Student: Which surface of the target does this antibody cover?

Tutor: The target is an antirepressor protein C-terminal domain-containing protein from Enterobacterales, possibly just one domain of it. The Fv covers lysine-rich loops and strands, plus a neighbouring helix. All structures and binding effects here are predictions and may be mistaken.

Student: The target sequence is: MISKLQFNQLAEQVRLYETRLTELEQVITTMQRKHSIPEGMSPLTTLAAEMGLSTSKAELLARNCGVLVVRQGNQLIVNESRYREAATIVIKGSKRKIGSKYWYHPLIGKFIMTGRAPK

The starting Fv is: VH: QVQLVQSGAEVKKPGSSVKVSCKASGYTFTDDPINWVRQAPGQGLEWMGWIWPLNDTTYYNPKFKGRVTITADKSTSTAYMELSSLRSEDTAVYYCARQDIDTGGLYWGQGTTVTVSS VL: DIVMTQSPDSLAVSLGERATINCRSSQSLLDDVGDNNLEWYQQKPGQPPKLLIYKASTRASGVPDRFSGSGSGTDFTLTISSLQAEDVAVYYCFHTATPQYTFGGGTKVEIK

In silico complex, binder last:
């Protein structure tokens, strides 16, 4: 028997996956018809630079937070609004060790941020 | 001194659930993730998931997703692992382990034997 | 997920001789800050595992000098330079390079 908490967690997971599938269908359709970046998508490298993360950490963040990552030629693109939401939550929830130049969040491990960390 | 003390052994019937507790002391409970790892008799170590009590972030091994729930109670410095829909192959020793975020290394509780039999 | 492959499955070594255990990961464990997110654990019968090595090559506190770790990226080695009777155990490699952690299959070390 599934507890009320477990049922609610599963229901949210299903809603998340349904949304991701819809996004993927839209992205695939656009990419099949055009060479341009689909509406609402942005290059991961652009978002990484804006938020002060390495490209590798930005990709790890997207994948581990369930943000759809799609390859378009030699670049990766992501849903910009979903990425910004995930990145804000992870970066705000990260811990900086006293006396260290690195930050930590278990979804992305140890990382270095360029510029000032968010509050 | 860092110490993880787990709840006692459990004997369960198939189809039921078990909830194992892990009380932490000797460090700031919210600083480090708590991992859950099991070991069936004569078998290797199998990672189940972790929780970071700082913000209740969790990550589960997909093998157990849907059956395992990991929680933490910051007021008592206690982590919990609940495994539902038990089967005989869930018979194992269940460990909690504090993960030092500086080194990545695990520091283990004493283990809790869960036996699932009809 | 990252697959961790240990070899051999078991190893018999004479007292005082060298024991070598290998671990290979399906993806690099090296992170952006230069650390290999690879650990070695020792487990004796009836006991919880004990941390031996972290960051691939750093001995945990209280671990004898005869234990050493080496390697980087995808290939790692645990070496026991002079096997003692108390070193009879199962040894596991373990990674924390991604949020889904994985143990190697283990290597049982015995006295020949």
């Amino acid at each position: 028997m599934i507890s009320k908490l477990q049922f609610n967690q599963l229901a949210e997971q299903v809603r998340l996956y349904e949304t991701r599938l819809t996004e993927l269908e839209q992205v695939i359709t656009t990419m099949q018809r055009k060479h341009s970046i689909p509406e609402g998508m942005s290059p991961l490298t652009t978002l990484a630079a804006e938020m002060g993360l390495s490209t590798s950490k930005a990709e790890l963040l997207a994948r581990n937070c369930g943000v759809l990552v799609v390859r378009q030629g030699n670049q990766l693109i992501v849903n910009e609004s979903r990425y910004r939401e995930a990145a804000t939550i992870v970066i705000k929830g990260s811990k900086r060790k006293i006396g260290s130049k690195y930050w930590y969040h278990p979804l992305i491990g140890k990382f270095i941020m360029t510029g000032r960390a968010p509050k | 001194q860092v110490q993880l003390v787990q709840s006692g052994a459990e004997v369960k019937k198939p189809g039921s659930s078990v909830k194992v507790s892990c009380k932490a002391s000797g460090y700031t409970f919210t600083d480090d993730p708590i991992n859950w790892v099991r070991q069936a008799p004569g078998q290797g170590l199998e990672w189940m998931g972790w929780i970071w009590p700082l913000n209740d972030t969790t990550y589960y091994n997909p093998k157990f997703k849907g059956r395992v729930t990991i929680t933490a109670d910051k007021s008592t410095s206690t982590a919990y692992m609940e495994l539902s829909s038990l089967r005989s192959e869930d018979t194992a020793v269940y460990y909690c382990a504090r993960q030092d975020i500086d080194t990545g290394g695990l520091y283990w509780g004493q283990g809790t034997t869960v036996t699932v039999s009809s | 997920d990252i697959v961790m492959t240990q070899s051999p499955d078991s190893l018999a070594v004479s007292l005082g001789e060298r024991a070598t255990i290998n671990c290979r990961s399906s993806q690099s464990l090296l992170d952006d800050v230069g650390d290999n997110n690879l650990e070695w654990y020792q487990q004796k019968p009836g006991q919880p595992p004990k941390l031996l090595i972290y960051k691939a090559s750093t001995r945990a506190s209280g671990v004898p000098d005869r234990f050493s770790g080496s390697g980087s990226g995808t290939d790692f080695t645990l070496t026991i330079s002079s096997l003692q009777a108390e070193d009879v155990a199962v040894y596991y490699c373990f990674h924390t390079a991604t949020p889904q952690y994985t143990f190697g299959g283990g290597t049982k070390v015995e006295i020949k």

How do we name residues?

Tutor: H: and L: mark the antibody's heavy and light chains, and unprefixed residues belong to the target. Numbering is sequential along each chain. Each step is compared with the parent, the best design so far.

Student: The first step changes H:Asp102 to Ser, in CDR-H3.

Tutor: It ranks worse. The aspartate lies against Lys97 and forms a salt bridge with it. Serine cannot pair charges, which may be the problem, but the complex is too uncertain to read new contacts from.

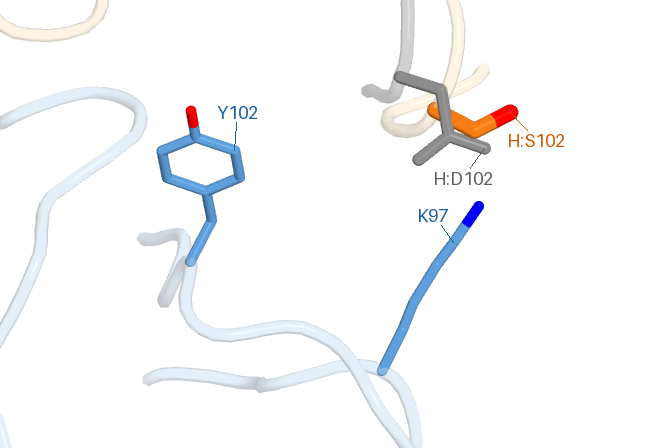
H:Asp102 to Ser near Lys97 and Tyr102, with the old side chain gray, the new one orange and target residues blue. These views use one predicted model apiece and draw its polar contacts as dashes; the text goes by what most predictions agree on, which may be fewer bonds.

Student: What about L:Asp32 to Ser, in CDR-L1?

Tutor: That is predicted to be damaging. The aspartate hydrogen-bonds to Ser54 and Ser56 and rests against Lys57. The shorter, neutral serine probably cannot replace it, though no reliable binding arrangement emerges.

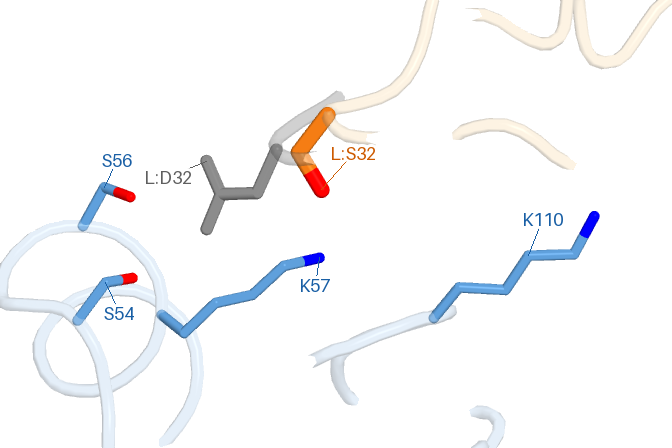
L:Asp32 to Ser beside Ser54, Ser56, Lys57 and Lys110.

Student: And H:Leu54 to Tyr, in CDR-H2?

Tutor: This ranks better and becomes the parent. Leucine only grazes Gly93, whereas tyrosine packs against Lys95, plausibly because a flat ring suits lysine's long hydrocarbon stem. L:Asp32 also gains a salt bridge to Lys57.

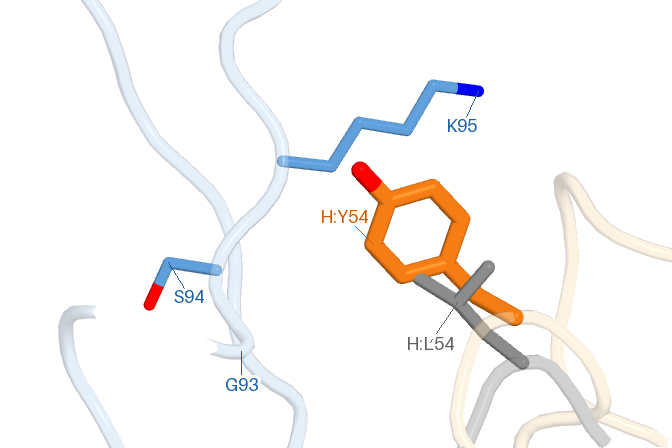
H:Leu54 to Tyr beside Gly93, Ser94 and Lys95.

Student: Suppose we change H:Tyr54 to Ile.

Tutor: It ranks far worse. The ring that meets Lys95 is gone, and the binder has no dependable placement. Isoleucine branches close to the backbone, which may fit this loop poorly.

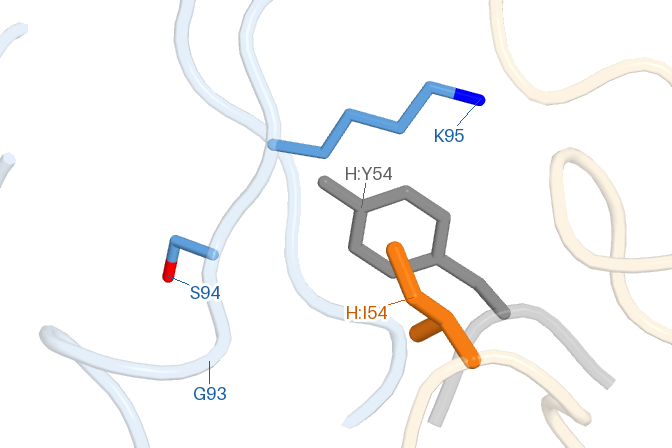
H:Tyr54 to Ile near Gly93, Ser94 and Lys95.

Student: How about H:Tyr54 to Val with H:Thr57 to Val?

Tutor: Together they are predicted to be damaging. H:Val54 makes no lasting contact, while H:Val57 touches Leu107 as threonine does. The hydrogen bond from H:Asn55 to the Gly93 backbone and the Lys57 salt bridge both disappear. I suspect position 54, but the effects are not separated.

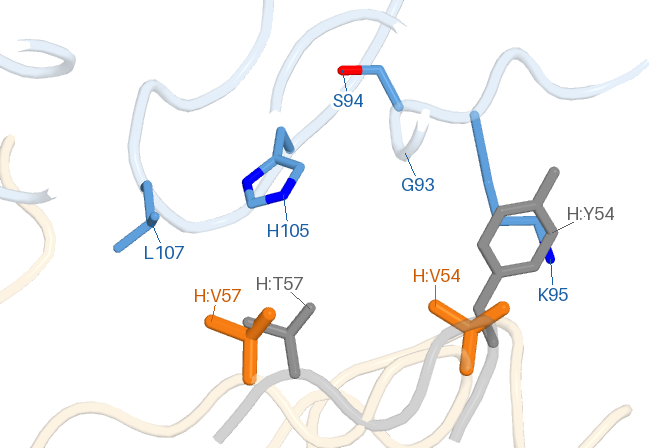
H:Tyr54 to Val and H:Thr57 to Val, with Gly93, Lys95, His105 and Leu107.

Student: What does L:Pro99 to Leu do in CDR-L3?

Tutor: It is predicted to be advantageous, so it joins H:Tyr54 in the parent. Both side chains contact Asn64 and Leu107, but flexible leucine may fit that partly hydrophobic spot more closely. Elsewhere, H:Thr30 gains a hydrogen bond to Lys95 and H:Asp32 a salt bridge to Lys97, while H:Trp50 and H:Tyr59 leave Leu107.

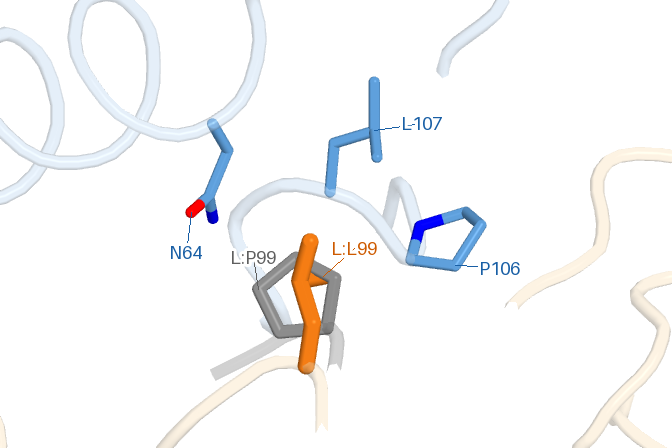
L:Pro99 to Leu beside Asn64, Pro106 and Leu107.

Student: What happens with H:Tyr54 to Pro?

Tutor: Proline is predicted to be tolerated, ranking about level, and tyrosine stays. It too packs on Lys95, so aromaticity seems dispensable. H:Trp52 trades its Ser94 contact for a hydrogen bond to the Gly93 backbone.

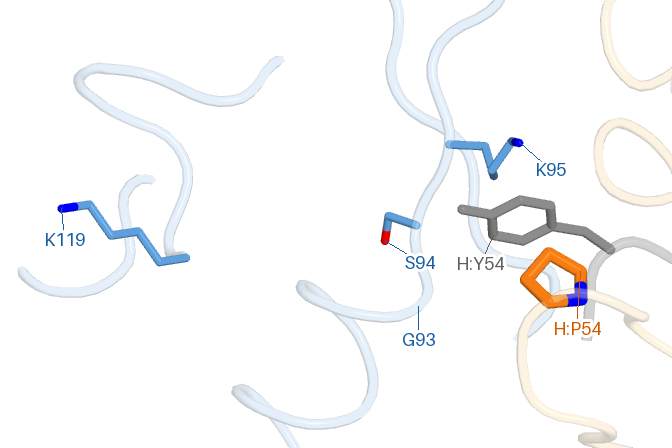
H:Tyr54 to Pro near Gly93, Ser94 and Lys95.

Student: And L:Asp32 to Phe?

Tutor: That ranks far worse. In this parent, aspartate hydrogen-bonds to Ser54 and touches Lys57; with phenylalanine, the complex cannot be modelled with confidence. Since serine also fares poorly, this polar patch probably favors a carboxylate.

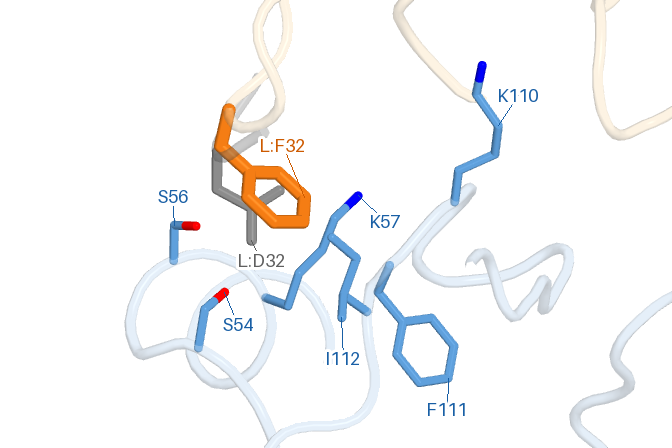
L:Asp32 to Phe near Ser54, Ser56, Lys57 and Lys110.

Student: What about H:Asp100 to Glu, in CDR-H3?

Tutor: The ranking hardly moves, and the parent stands. Either acid forms a salt bridge with Lys97, although with glutamate H:Asp102 loses its own bridge to that lysine. The extra length brings no apparent benefit.

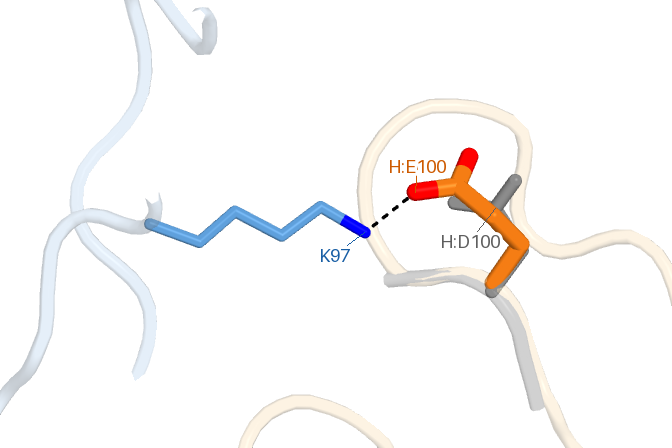
H:Asp100 to Glu beside Lys97.

Student: Take H:Asp32 to Asn, in CDR-H1, with L:Leu99 to Phe.

Tutor: The pair is predicted to be severely damaging. Neutral asparagine gives up the salt bridge to Lys97 and finds no stable partner. Phenylalanine still meets Asn64 and Leu107, but is bulkier. Lost charge, crowding or both could be responsible.

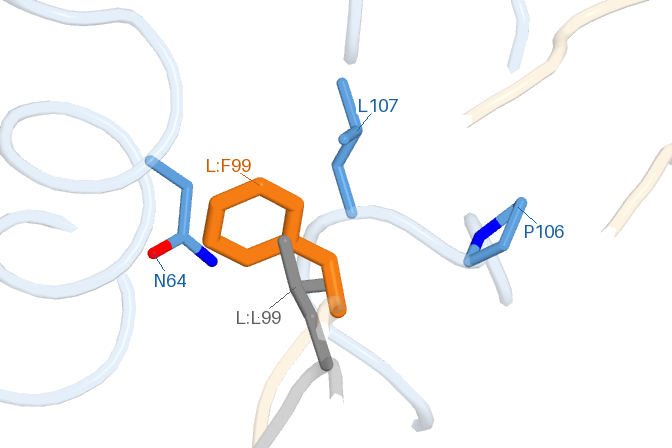
L:Leu99 to Phe beside Asn64, Pro106 and Leu107.

Student: How does H:Asp102 to Tyr fare?

Tutor: Far worse than the parent. Aspartate here has a salt bridge to Lys97 and a hydrogen bond to Ser100, and tyrosine merely rests against both. Taken with the serine result, this suggests that the negative charge matters and packing cannot replace it.

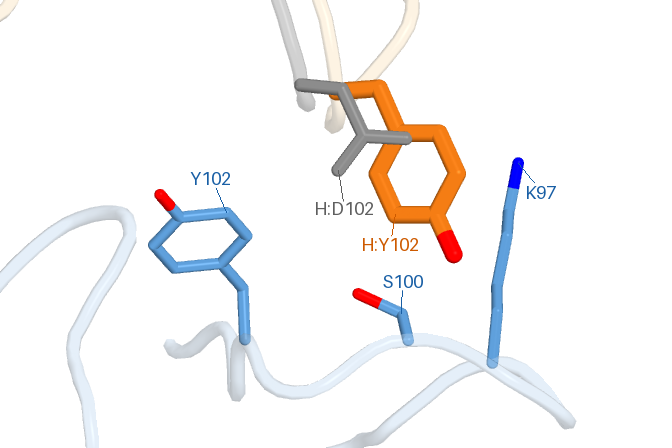
H:Asp102 to Tyr with Lys97, Ser100 and Tyr102.

Student: And L:Leu99 to Tyr?

Tutor: This substitution ranks far worse. Tyrosine touches Asn64 and Leu107 just as leucine does, so the contacts do not explain it. An aromatic ring may be too large here, which would also fit the phenylalanine pair.

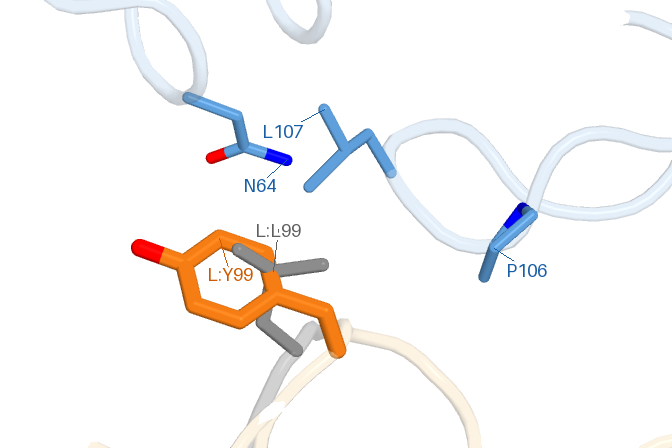
L:Leu99 to Tyr beside Asn64, Pro106 and Leu107.

Student: What of H:Asp31 to Asn together with H:Tyr54 to His?

Tutor: The combination ranks worse. The salt bridge from H:Asp31 to Lys95 becomes a neutral hydrogen bond, while histidine keeps the packing on Lys95. H:Asp32 and H:Asp100 also lose their bridges to Lys97. Weaker charge pairing is a plausible cause, though neither substitution is isolated.

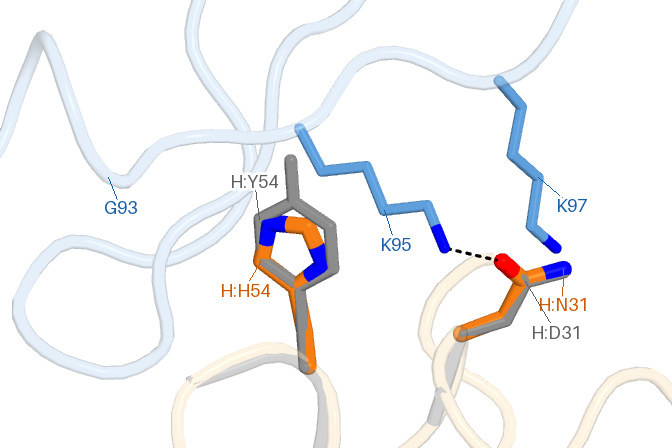
H:Asp31 to Asn and H:Tyr54 to His near Gly93, Lys95 and Lys97, with the old binder laid onto the new pose.

Student: Consider L:Val33 to Ile, in CDR-L1, with L:Gln100 to Pro, in CDR-L3.

Tutor: These are predicted to be advantageous, and both enter the parent. Valine contacts Tyr102 and Ile112; the larger isoleucine meets Tyr102, Lys110 and Phe111, perhaps filling that surface better. Neither residue at L:100 holds a target contact, but proline could stiffen its loop, so the credit cannot be assigned. H:Trp50 regains Leu107, while H:Asp32 loses its Lys97 bridge.

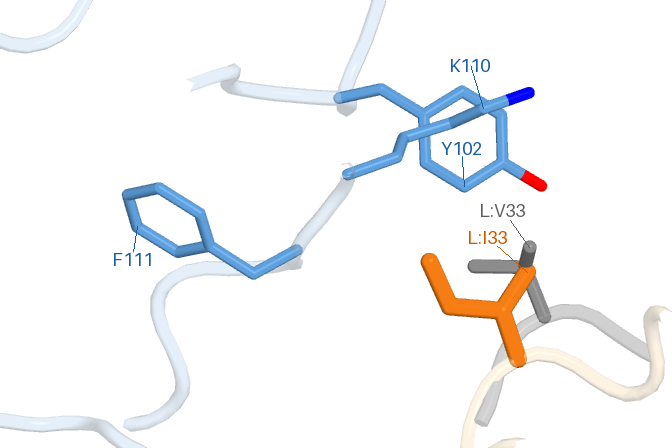
L:Val33 to Ile beside Tyr102, Lys110 and Phe111, with the old binder laid onto the new pose.

Student: And H:Gly104 to Leu, in CDR-H3, with L:Ala56 to Gly, in CDR-L2?

Tutor: They are predicted to be tolerated, with no real gain, so neither is kept. Leucine just brushes Tyr104, where glycine has no lasting contact, and L:56 has no steady partner either way. Both positions seem peripheral.

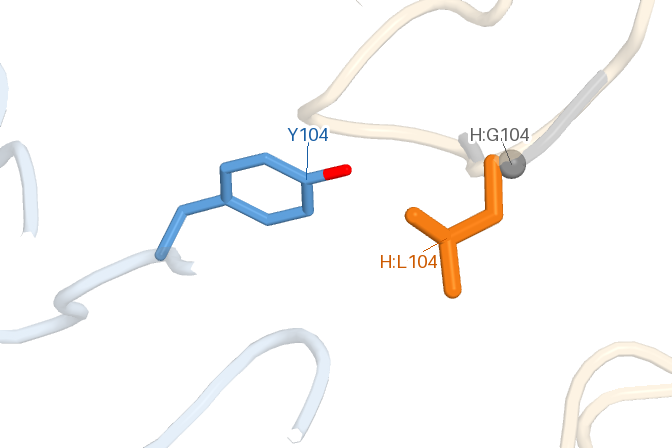
H:Gly104 to Leu near Tyr104.

Student: Which design is best overall?

Tutor: The one carrying H:Tyr54, L:Ile33, L:Leu99 and L:Pro100. It ranks far better than the start, and its interface is predicted with confidence.

Its sequence is: VH: QVQLVQSGAEVKKPGSSVKVSCKASGYTFTDDPINWVRQAPGQGLEWMGWIWPYNDTTYYNPKFKGRVTITADKSTSTAYMELSSLRSEDTAVYYCARQDIDTGGLYWGQGTTVTVSS VL: DIVMTQSPDSLAVSLGERATINCRSSQSLLDDIGDNNLEWYQQKPGQPPKLLIYKASTRASGVPDRFSGSGSGTDFTLTISSLQAEDVAVYYCFHTATLPYTFGGGTKVEIK

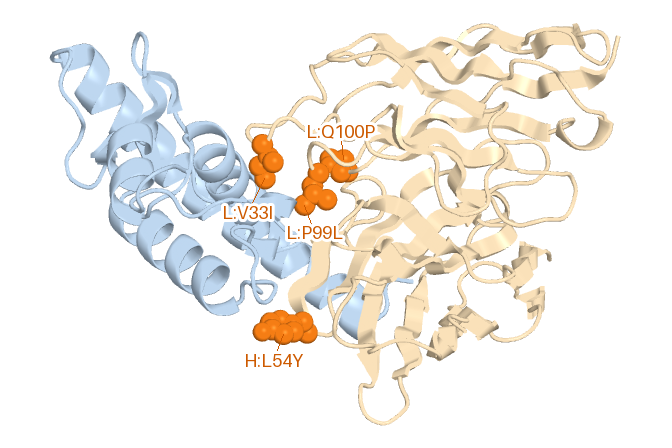
The final complex, with the target pale blue, the binder pale orange and side chains that differ from the start as orange spheres.

Student: So what does this target want from a binder?

Tutor: The predictions favor acids facing its lysines: H:Asp102 at Lys97, L:Asp32 at Ser54 and Lys57, and probably H:Asp31 at Lys95. L:Asp35 pairs with Lys110, and H:Trp50 and H:Trp52 cover the stretch from Tyr104 to Leu107, though these three are never varied.

They also favor tyrosine or proline at H:54 against Lys95, leucine at L:99 against Asn64 and Leu107, and L:Ile33 by Tyr102 and Phe111, at least alongside L:Pro100. Avoid neutral replacements for H:Asp102 and L:Asp32, aromatic rings at L:99, and isoleucine or probably valine at H:54.